Interviewer: The starting design is a 65-residue minibinder against an HK97 gp10 family phage protein from Pseudomonadota.

Target: MAEEALVTAIHHNAEAIAAAFERAPEIVREEIEAGVYEASLLLERLVVEKTPTSGAGTLRESIGALPVVFTGAAWEGGVGTALAYAAPVEEGSKPHMPPLAPLMDWVKRRLGVAPDEIEGVAQAIAWKIFHEGTKAHHMFRDGFRAGEPQVREILAGRIDTALARIAA

Starting binder: KKKKVYQLLFSASYDPNGDDGEDEFRRRLRRRAGDDDDFDDDDVIVIESPYPNISFFASFVEVDD

Backbone model:
């Protein structure tokens, strides 16, 4: 009776989820954590696919799935990059004078110009941004939008798997 | 000098009362953003969940490195 109610309620009933956490929290935790990580890897791939490839692909290489963190009530994951210029690439920018040092690092890594040309090329790029701004690429937004149905399926499927394991 | 990094964050949140997951996610985003005056926490995306007491959220955020 209780096991049948748990299985029947797994997909539709908040009490079934609460009972599963009480009966076998380690199984629920394991499957949700794996699902969050699996979804993060999917989103990483989709974001990278939509990221501009200019030069040697340095921005693409910097994009990675985040480690999964449990916060007491939630499992968090995602996709991130440590490159400071990712935000203006994602969101675009109005005409402004960009910081030269990160731009020089980008030119050095991406364009392979001679070391004594790096500053001059970076200054030319900065001048263009100053006059024109940059357009938004929305690689994170569009990657997320493309992957959202599958993220939902991955997470729900892992919860279903946890509940099925507990019922077995 | 502080660096900002760009992230797409998402979470699976268990809330046995079914009430507070979005507010808790917003509070975590604000803590990660630090003292960012430009942080806009009304861009939380709710991802549909088949379970009433498990919620899925996502947001795009700049956080302190």
């Amino acid at each position: 009776m209780a096991e049948e109610a748990l299985v029947t309620a797994i997909h539709h009933n908040a009490e079934a989820i609460a009972a599963a956490f009480e009966r076998a929290p380690e199984i629920v935790r394991e499957e949700i954590e794996a699902g969050v990580y699996e979804a993060s890897l999917l989103l990483e791939r989709l974001v990278v696919e939509k990221t501009p490839t200019s030069g040697a692909g340095t921005l693409r290489e910097s994009i990675g799935a985040l480690p999964v963190v449990f916060t007491g009530a939630a499992w968090e994951g995602g996709v991130g990059t440590a490159l400071a210029y990712a935000a203006p690439v994602e969101e675009g920018s109005k005409p402004h004078m960009p910081p030269l040092a990160p731009l020089m690092d980008w030119v050095k890594r991406r364009l392979g110009v001679a070391p004594d040309e790096i500053e001059g090329v970076a200054q030319a790029i900065a001048w263009k941004i100053f006059h024109e701004g940059t357009k938004a690429h929305h690689m994170f937004r569009d990657g997320f939008r493309a992957g959202e149905p599958q993220v939902r399926e991955i997470l729900a499927g892992r919860i279903d798997t946890a509940l099925a394991r507990i019922a077995a | 000098k502080k660096k900002k990094v760009y992230q797409l964050l998402f979470s699976a949140s268990y809330d046995p009362n079914g009430d507070d997951g979005e507010d808790e996610f917003r509070r975590r985003l604000r803590r990660r953003a630090g003292d960012d005056d430009d942080f806009d926490d009304d861009d939380v995306i709710v991802i549909e969940s088949p379970y009433p007491n498990i919620s899925f959220f996502a947001s795009f955020v700049e956080v302190d490195d």

How does it sit?

Designer: Its first strand pairs with a target strand, forming backbone hydrogen bonds from binder Y6, L8, F10 and A12 to target T81, V79, G77 and W75. Its other strands and the loop around Y51 lie against target helices, while its R28 and R32 form salt bridges with target E76. All structures and binding effects here are computed, not measured. Each mutant is compared with the template, the best design so far.

Interviewer: What happens with binder substitutions F10Q, E48G, N53W and F60V?

Designer: They are predicted to destabilize the complex greatly, and no reliable pose emerges. Binder F10 lay against target V36 and L43, and F60 against target F140 and F144, so lost hydrophobic packing is a plausible cause.

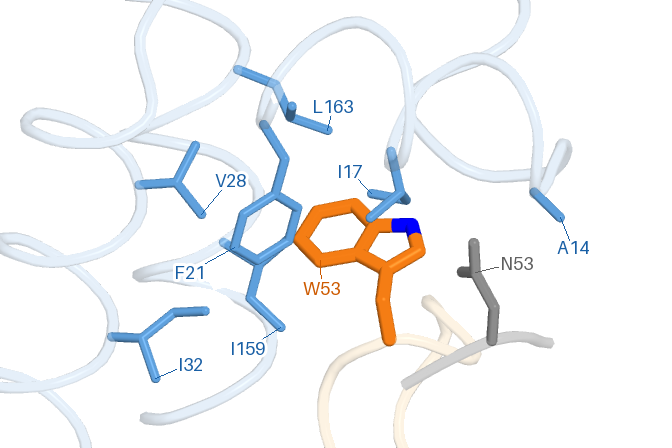
N53W, overlaid on the earlier pose near target A14, I17 and F21, with the old side chain gray, the new one orange and target residues blue. The close-ups each come from a single predicted structure, whose polar contacts are dashed; the text goes by what most predictions agree on, which may be fewer bonds.

Interviewer: And Q7F, S11R, A12F and Y51D?

Designer: This mutant underperforms badly in silico, with no dependable placement. Binder Y51 covered target I17, A156 and I159 and hydrogen-bonded to D160. Aspartate could forfeit that packing and repel the target's carboxylate.

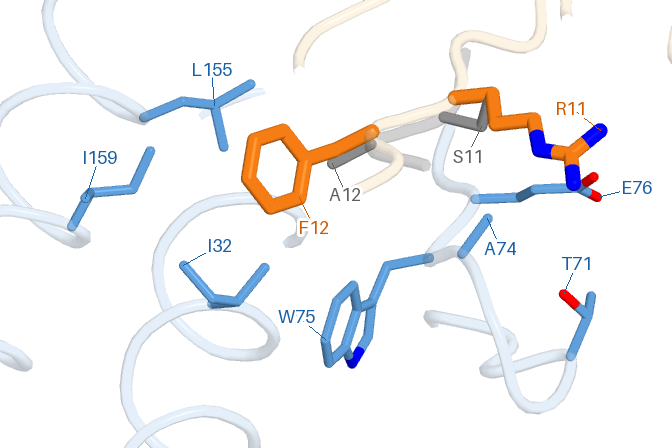
A12F and S11R beside target I32, W75 and E76.

Interviewer: What about V5Q, A12K, S13N and P50S?

Designer: Strong destabilization is predicted, and the pose is uncertain. Binder V5 and P50 touched target A82 and A156, which offer polar side chains little. Lysine at 12 may also bury a charge beside the paired strands.

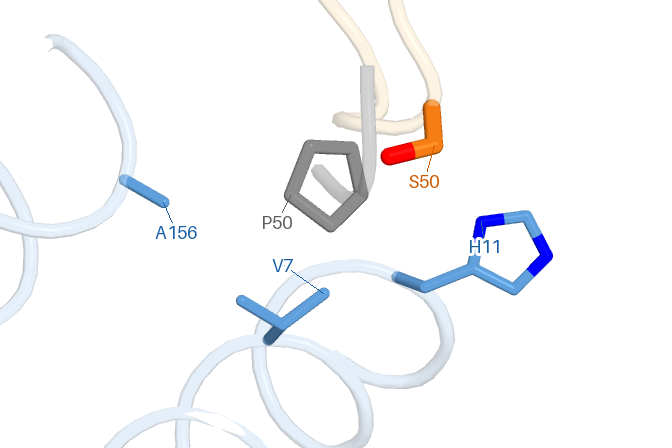
P50S with target V7, H11 and A156.

Interviewer: How do Y6F, S11F, Y51H and F56W fare?

Designer: They underperform by a wide margin in silico. Binder F6 and W56 keep their predecessors' contacts, and F11 adds target A74. However, H51 loses target A156 and the hydrogen bond to D160, while binder N53 lets go of target A14 and I17. A loosened loop may be the cost.

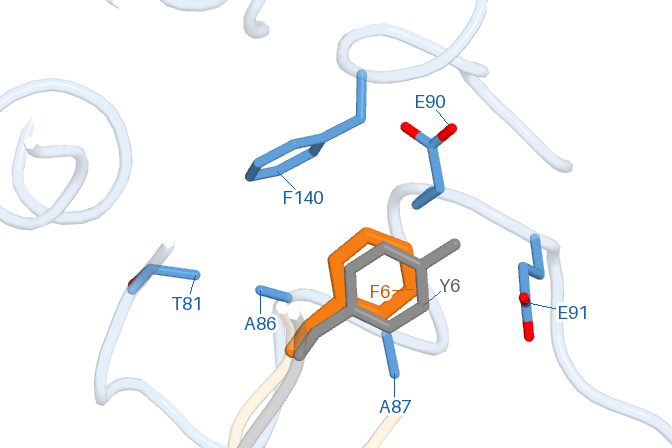
Y6F among target A87, E90 and F140.

Interviewer: Take I45E, E48D and Y51Q.

Designer: The complex is predicted to be greatly destabilized, with no convincing pose. Binder I45 rested on target F144, a poor partner for a carboxylate, and glutamine at 51 lacks tyrosine's broad packing surface. Either could contribute.

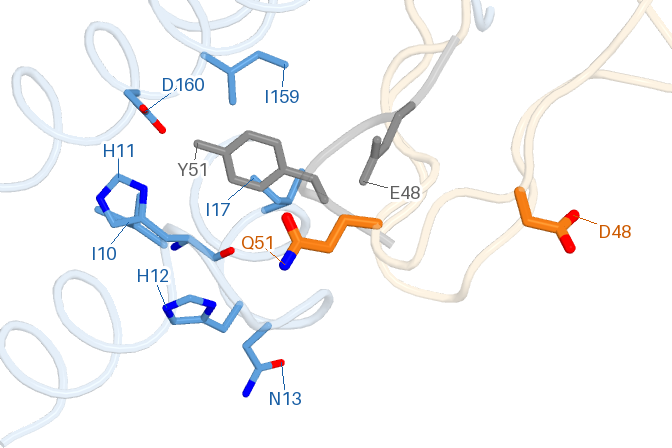
Y51Q and E48D, overlaid on the earlier pose, with target I17, I159 and D160.

Interviewer: What do F10L, R32L and E48P do?

Designer: They are predicted to stabilize the complex, and this mutant becomes the template. Binder L10 keeps the backbone bond to target G77, giving up V36, S40 and L43 but reaching V151. Binder P48 now rests against target R152 and may stiffen its own loop. L32 loses the salt bridge to target E76, so that bridge appears dispensable. No substitution can be credited alone.

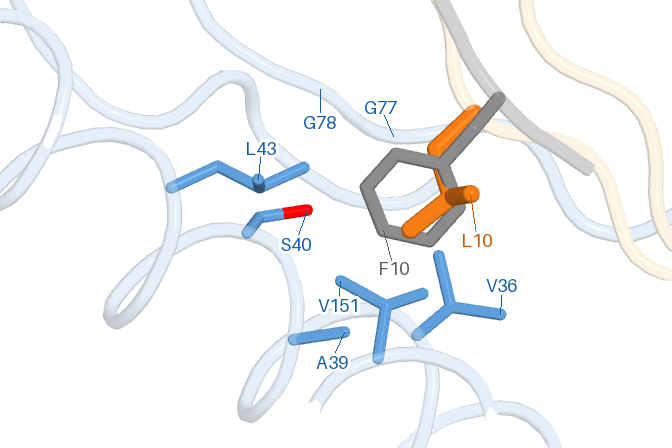
F10L among target V36, A39, L43 and V151.

Interviewer: And K3M, Y51F and I54L?

Designer: The mutant roughly ties in silico, so the template stays. Binder M3 gains target A84, and L54 loses target I17. F51 gives up the hydrogen bond to target D160 but still covers I17 and I159. Gains and losses may cancel.

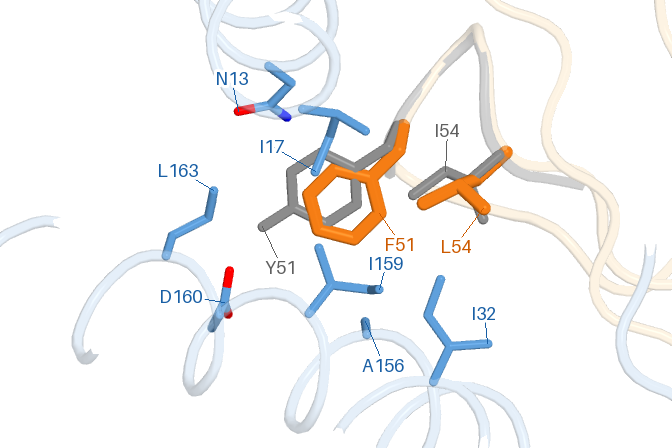
Y51F and I54L near target I17, A156 and I159.

Interviewer: What follows from L10D, R28K and V46F?

Designer: A large predicted destabilization, without a trustworthy pose. Binder L10 sat against target A39 and V151, where burying aspartate would probably be costly. Lysine at 28 at least preserves the charge that paired with target E76.

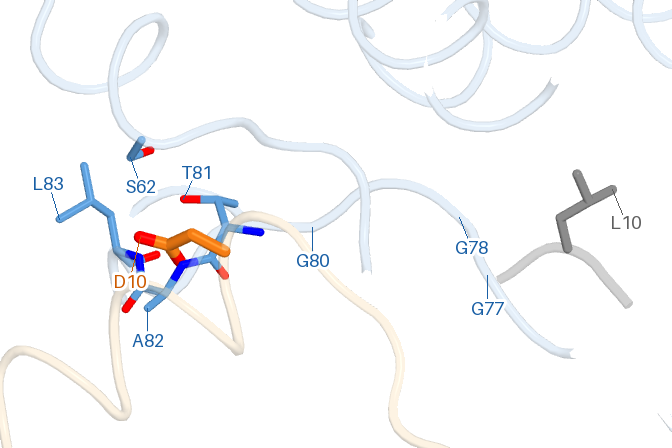
L10D, overlaid on the earlier pose, with target G77, G78 and T81.

Interviewer: Suppose the substitutions are L10F, P48N, P50Y and N53R.

Designer: That mutant heavily underperforms in silico and cannot be placed reliably. Phenylalanine at 10 fitted the starting pose, so the binder's loop probably shares the blame. Its prolines touched target R152 and A156, and its N53 hydrogen-bonded to the backbone of target A14.

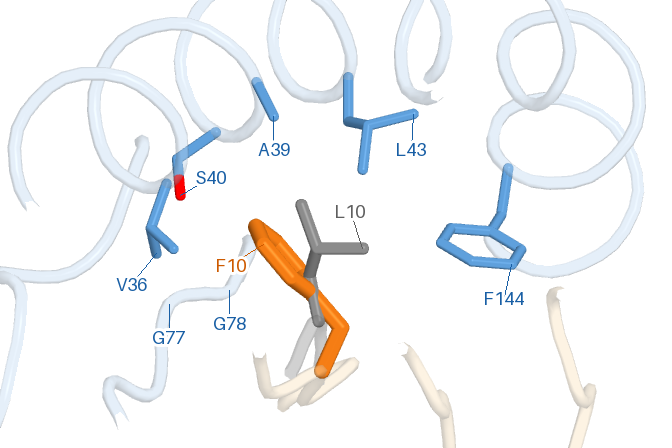
L10F beside target V36, A39, S40 and L43.

Interviewer: How about L10R, Y14E and A58I?

Designer: They are predicted to destabilize the complex severely, leaving its arrangement unresolved. Charges replace binder L10 and Y14, which both met nonpolar surfaces, the latter at target I17 and F21. Stripping water from those charges is probably unfavorable.

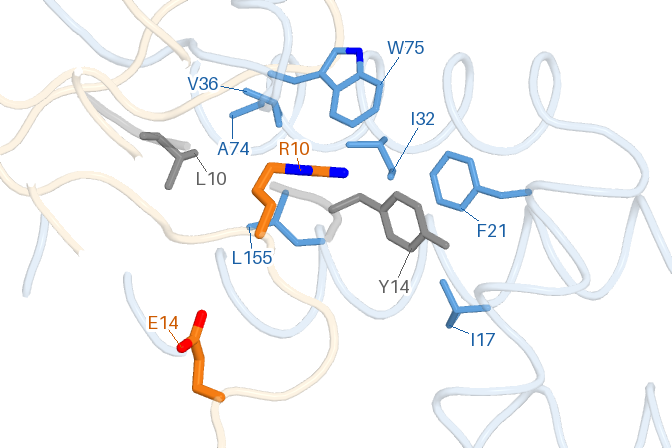
L10R and Y14E, overlaid on the earlier pose, with target I17, F21 and V36.

Interviewer: And Y6D, L8F, I47V and Y51W?

Designer: In silico, this mutant greatly underperforms, with no credible pose. Aspartate removes the binder ring that lay on target F140 and may repel target E90. The other substitutions resize side chains that were already packed, which could add to the damage.

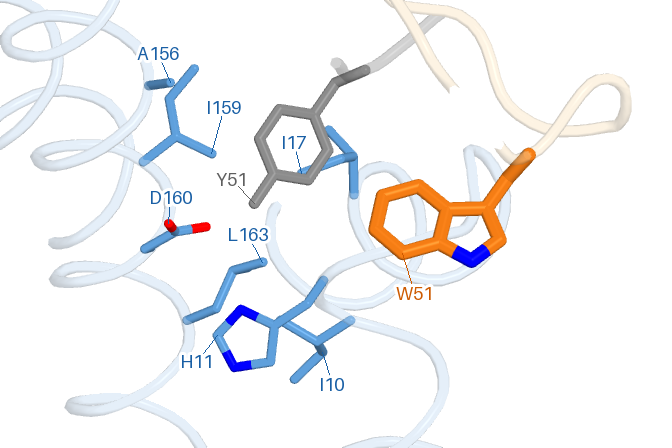
Y51W, overlaid on the earlier pose near target H11, I17 and I159.

Interviewer: Where do L9K, L10I, R28Y and F56A lead?

Designer: To a sharp predicted destabilization and a doubtful pose. Tyrosine at 28 cannot form the salt bridge to target E76, and alanine at 56 lacks the ring that covered target L155 and I159. Isoleucine, branched nearer the backbone, may also fit position 10 less well than leucine.

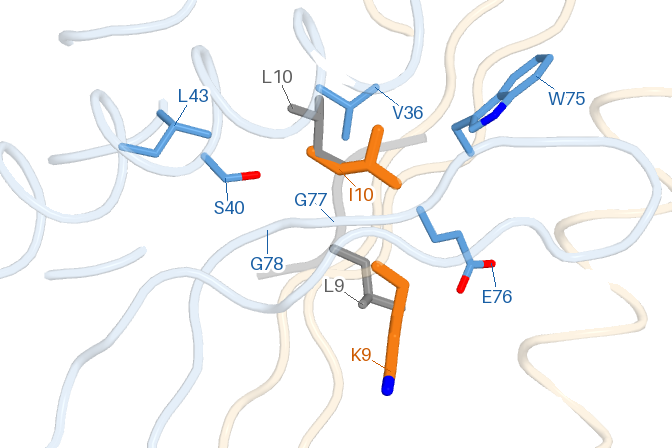
L10I and L9K, overlaid on the earlier pose, with target V36, L43 and E76.

Interviewer: What comes of Q7F, L10F, Y14F and I47V?

Designer: Marked destabilization is predicted. Binder F10 regains its broad contact with target V36, S40 and L43, but binder L8 loses that same L43, V47 loses target F144, and N53 loses target I17. The larger ring may crowd its neighbors, though its effect is not isolated.

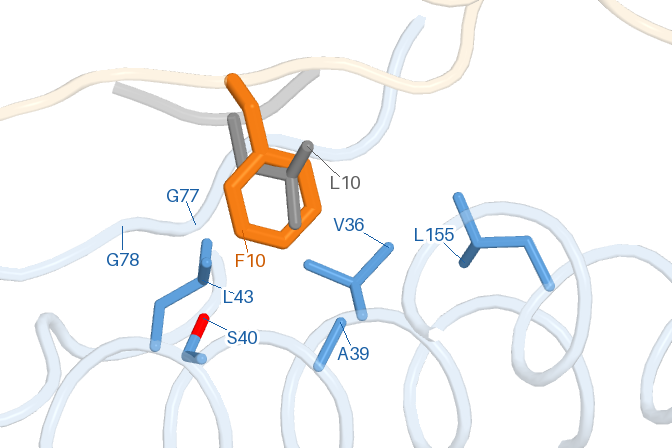
L10F among target V36, S40, L43 and G77.

Interviewer: Consider R28H, I47W, Y51M and F60V.

Designer: Together they underperform severely in silico. Binder H28 trades the salt bridge with target E76 for a hydrogen bond, M51 retains only target I159, and V60 merely grazes target F140. W47 and P48 both lose target R152. The interface seems to thin in several places at once.

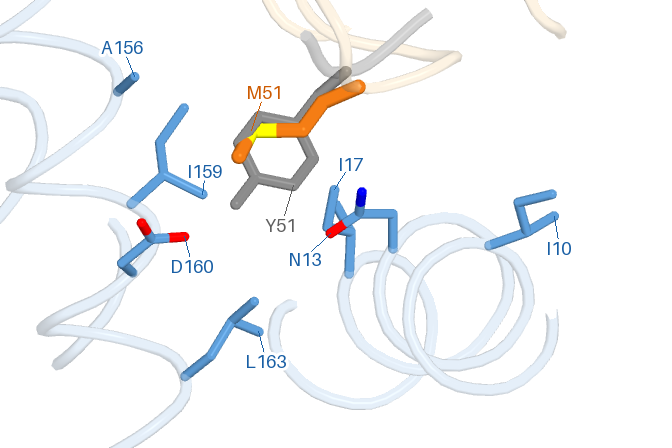
Y51M near target I17, I159 and D160.

Interviewer: And E24W, A58Y and F60H?

Designer: This mutant is predicted to destabilize the complex substantially. Binder W24 gains target T71, but H60 has no lasting contact where phenylalanine covered target F140, R141 and F144. Y58 stays on target F144 while binder L8 loses it, suggesting that the bulkier tyrosine displaces a neighbor.

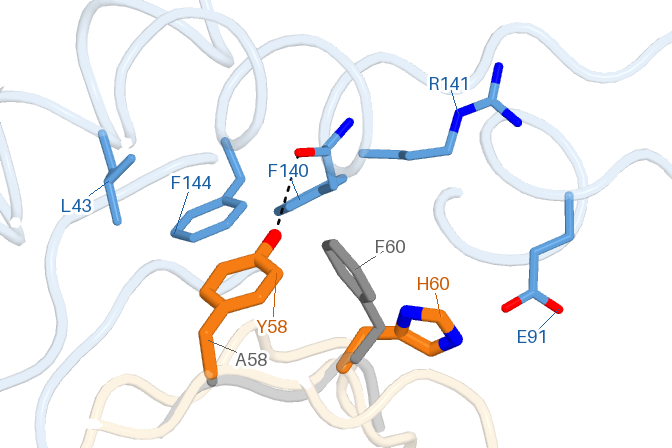
F60H and A58Y beside target F140, R141 and F144.

Interviewer: What about L9I, A12L, S13Y and Y51F?

Designer: The mutant outperforms the template in silico and replaces it. Binder L12 keeps its backbone bond and adds packing against target I32, W75 and L155, plausibly filling hydrophobic space that alanine left empty. I9 meets target E76, and Y13 spreads over target A73 and A74. F51 stays on target I17 and I159 without the bond to D160. Y51F also appeared in the tied mutant, so the strand substitutions are likelier contributors, though none is isolated.

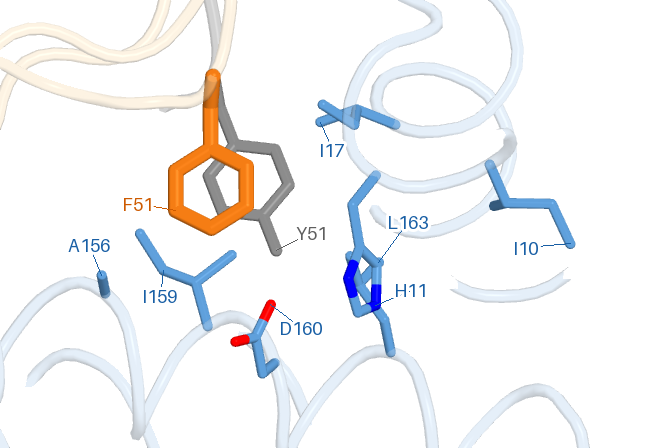
Y51F with target H11, I17, A156 and I159.

Interviewer: How do Y6K, L8N, Y14I and N53V fare?

Designer: They greatly underperform in silico, and the binder adopts another pose. Its K6 forms a salt bridge with target E76, while V53 pairs with the backbone of target A73 and W75. Losing the packing of binder Y6 and L8 on target F140 and F144 may be what releases the first strand.

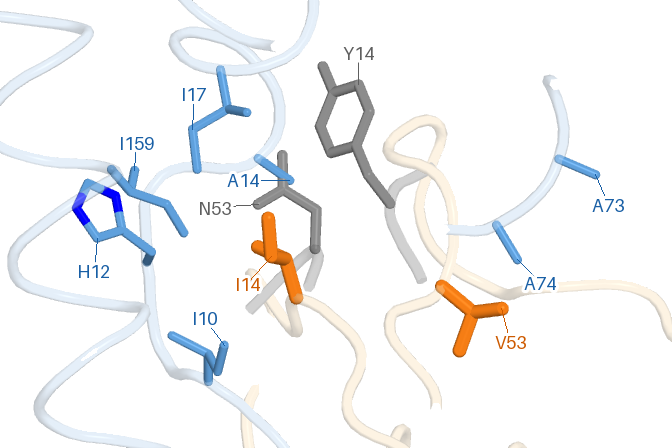
Y14I and N53V near target A14, I17 and A73, with the old binder overlaid on the new pose.

Interviewer: Take I9L, I45R, F51W and A58Q.

Designer: Severe destabilization is predicted, with no reliable placement. Binder I45 and A58 both rested on target F144, and their charged and polar replacements probably suit that patch poorly. Tryptophan may also be too large at 51, consistent with the earlier mutant carrying it.

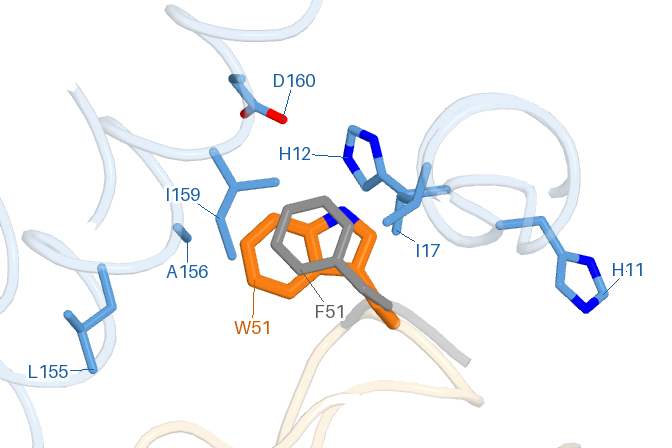
F51W among target H11, I17, A156 and I159.

Interviewer: And L10A, P52D, F60W and E62D?

Designer: In silico, they underperform by a long way. Binder A10 loses target V151 and bonds to the backbone of W75 instead of G77, suggesting that the strand has slipped. W60 gains a hydrogen bond to target E91 but leaves F144, while D52 loses target H12 and D62 loses target A87.

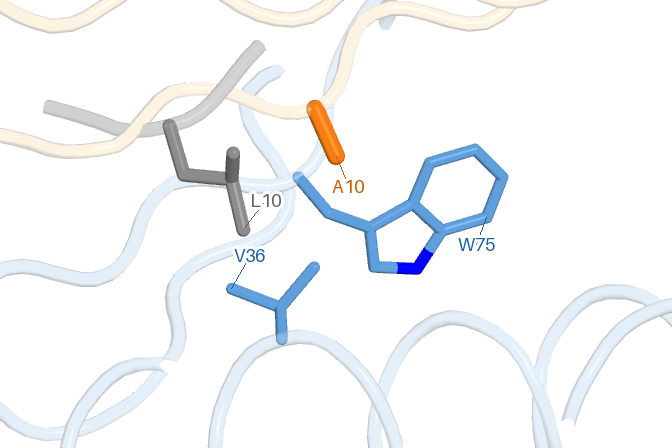
L10A with target V36 and W75, with the old binder overlaid on the new pose.

Interviewer: Which design is best overall?

Designer: The template carrying L9I, F10L, A12L, S13Y, R32L, E48P and Y51F. It far outperforms the start in silico, and its interface is confidently predicted.

Final binder: KKKKVYQLILSLYYDPNGDDGEDEFRRRLRRLAGDDDDFDDDDVIVIPSPFPNISFFASFVEVDD

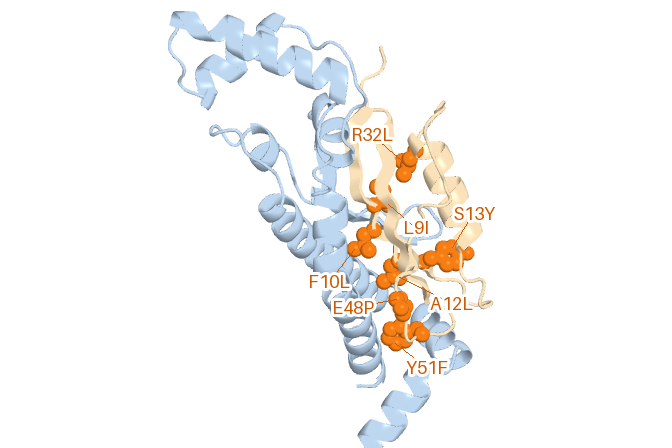
The whole final complex, with the target pale blue, the binder pale orange and side chains that differ from the start as orange spheres.

Interviewer: What does this target want from a binder?

Designer: The predictions favor a strand paired with target W75 through T81, carrying an aromatic ring at binder position 6, leucines at 8, 10 and 12, and tyrosine at 14 against target F21. They favor nonpolar cover for target F144 from binder I45, I47, a small A58 and F60. Around target I17, L155 and I159, they favor phenylalanine or tyrosine at binder 51, supported by I54 and F56. Binder N53 bonding to target A14, R28 pairing with target E76, and the loop prolines also look worth keeping.

Because the substitutions come in groups, each preference is an inference. Still, the predictions disfavor charged or polar side chains on those hydrophobic patches, shrinking binder L10, F56 or F60, and adding bulk at binder 51 or 58.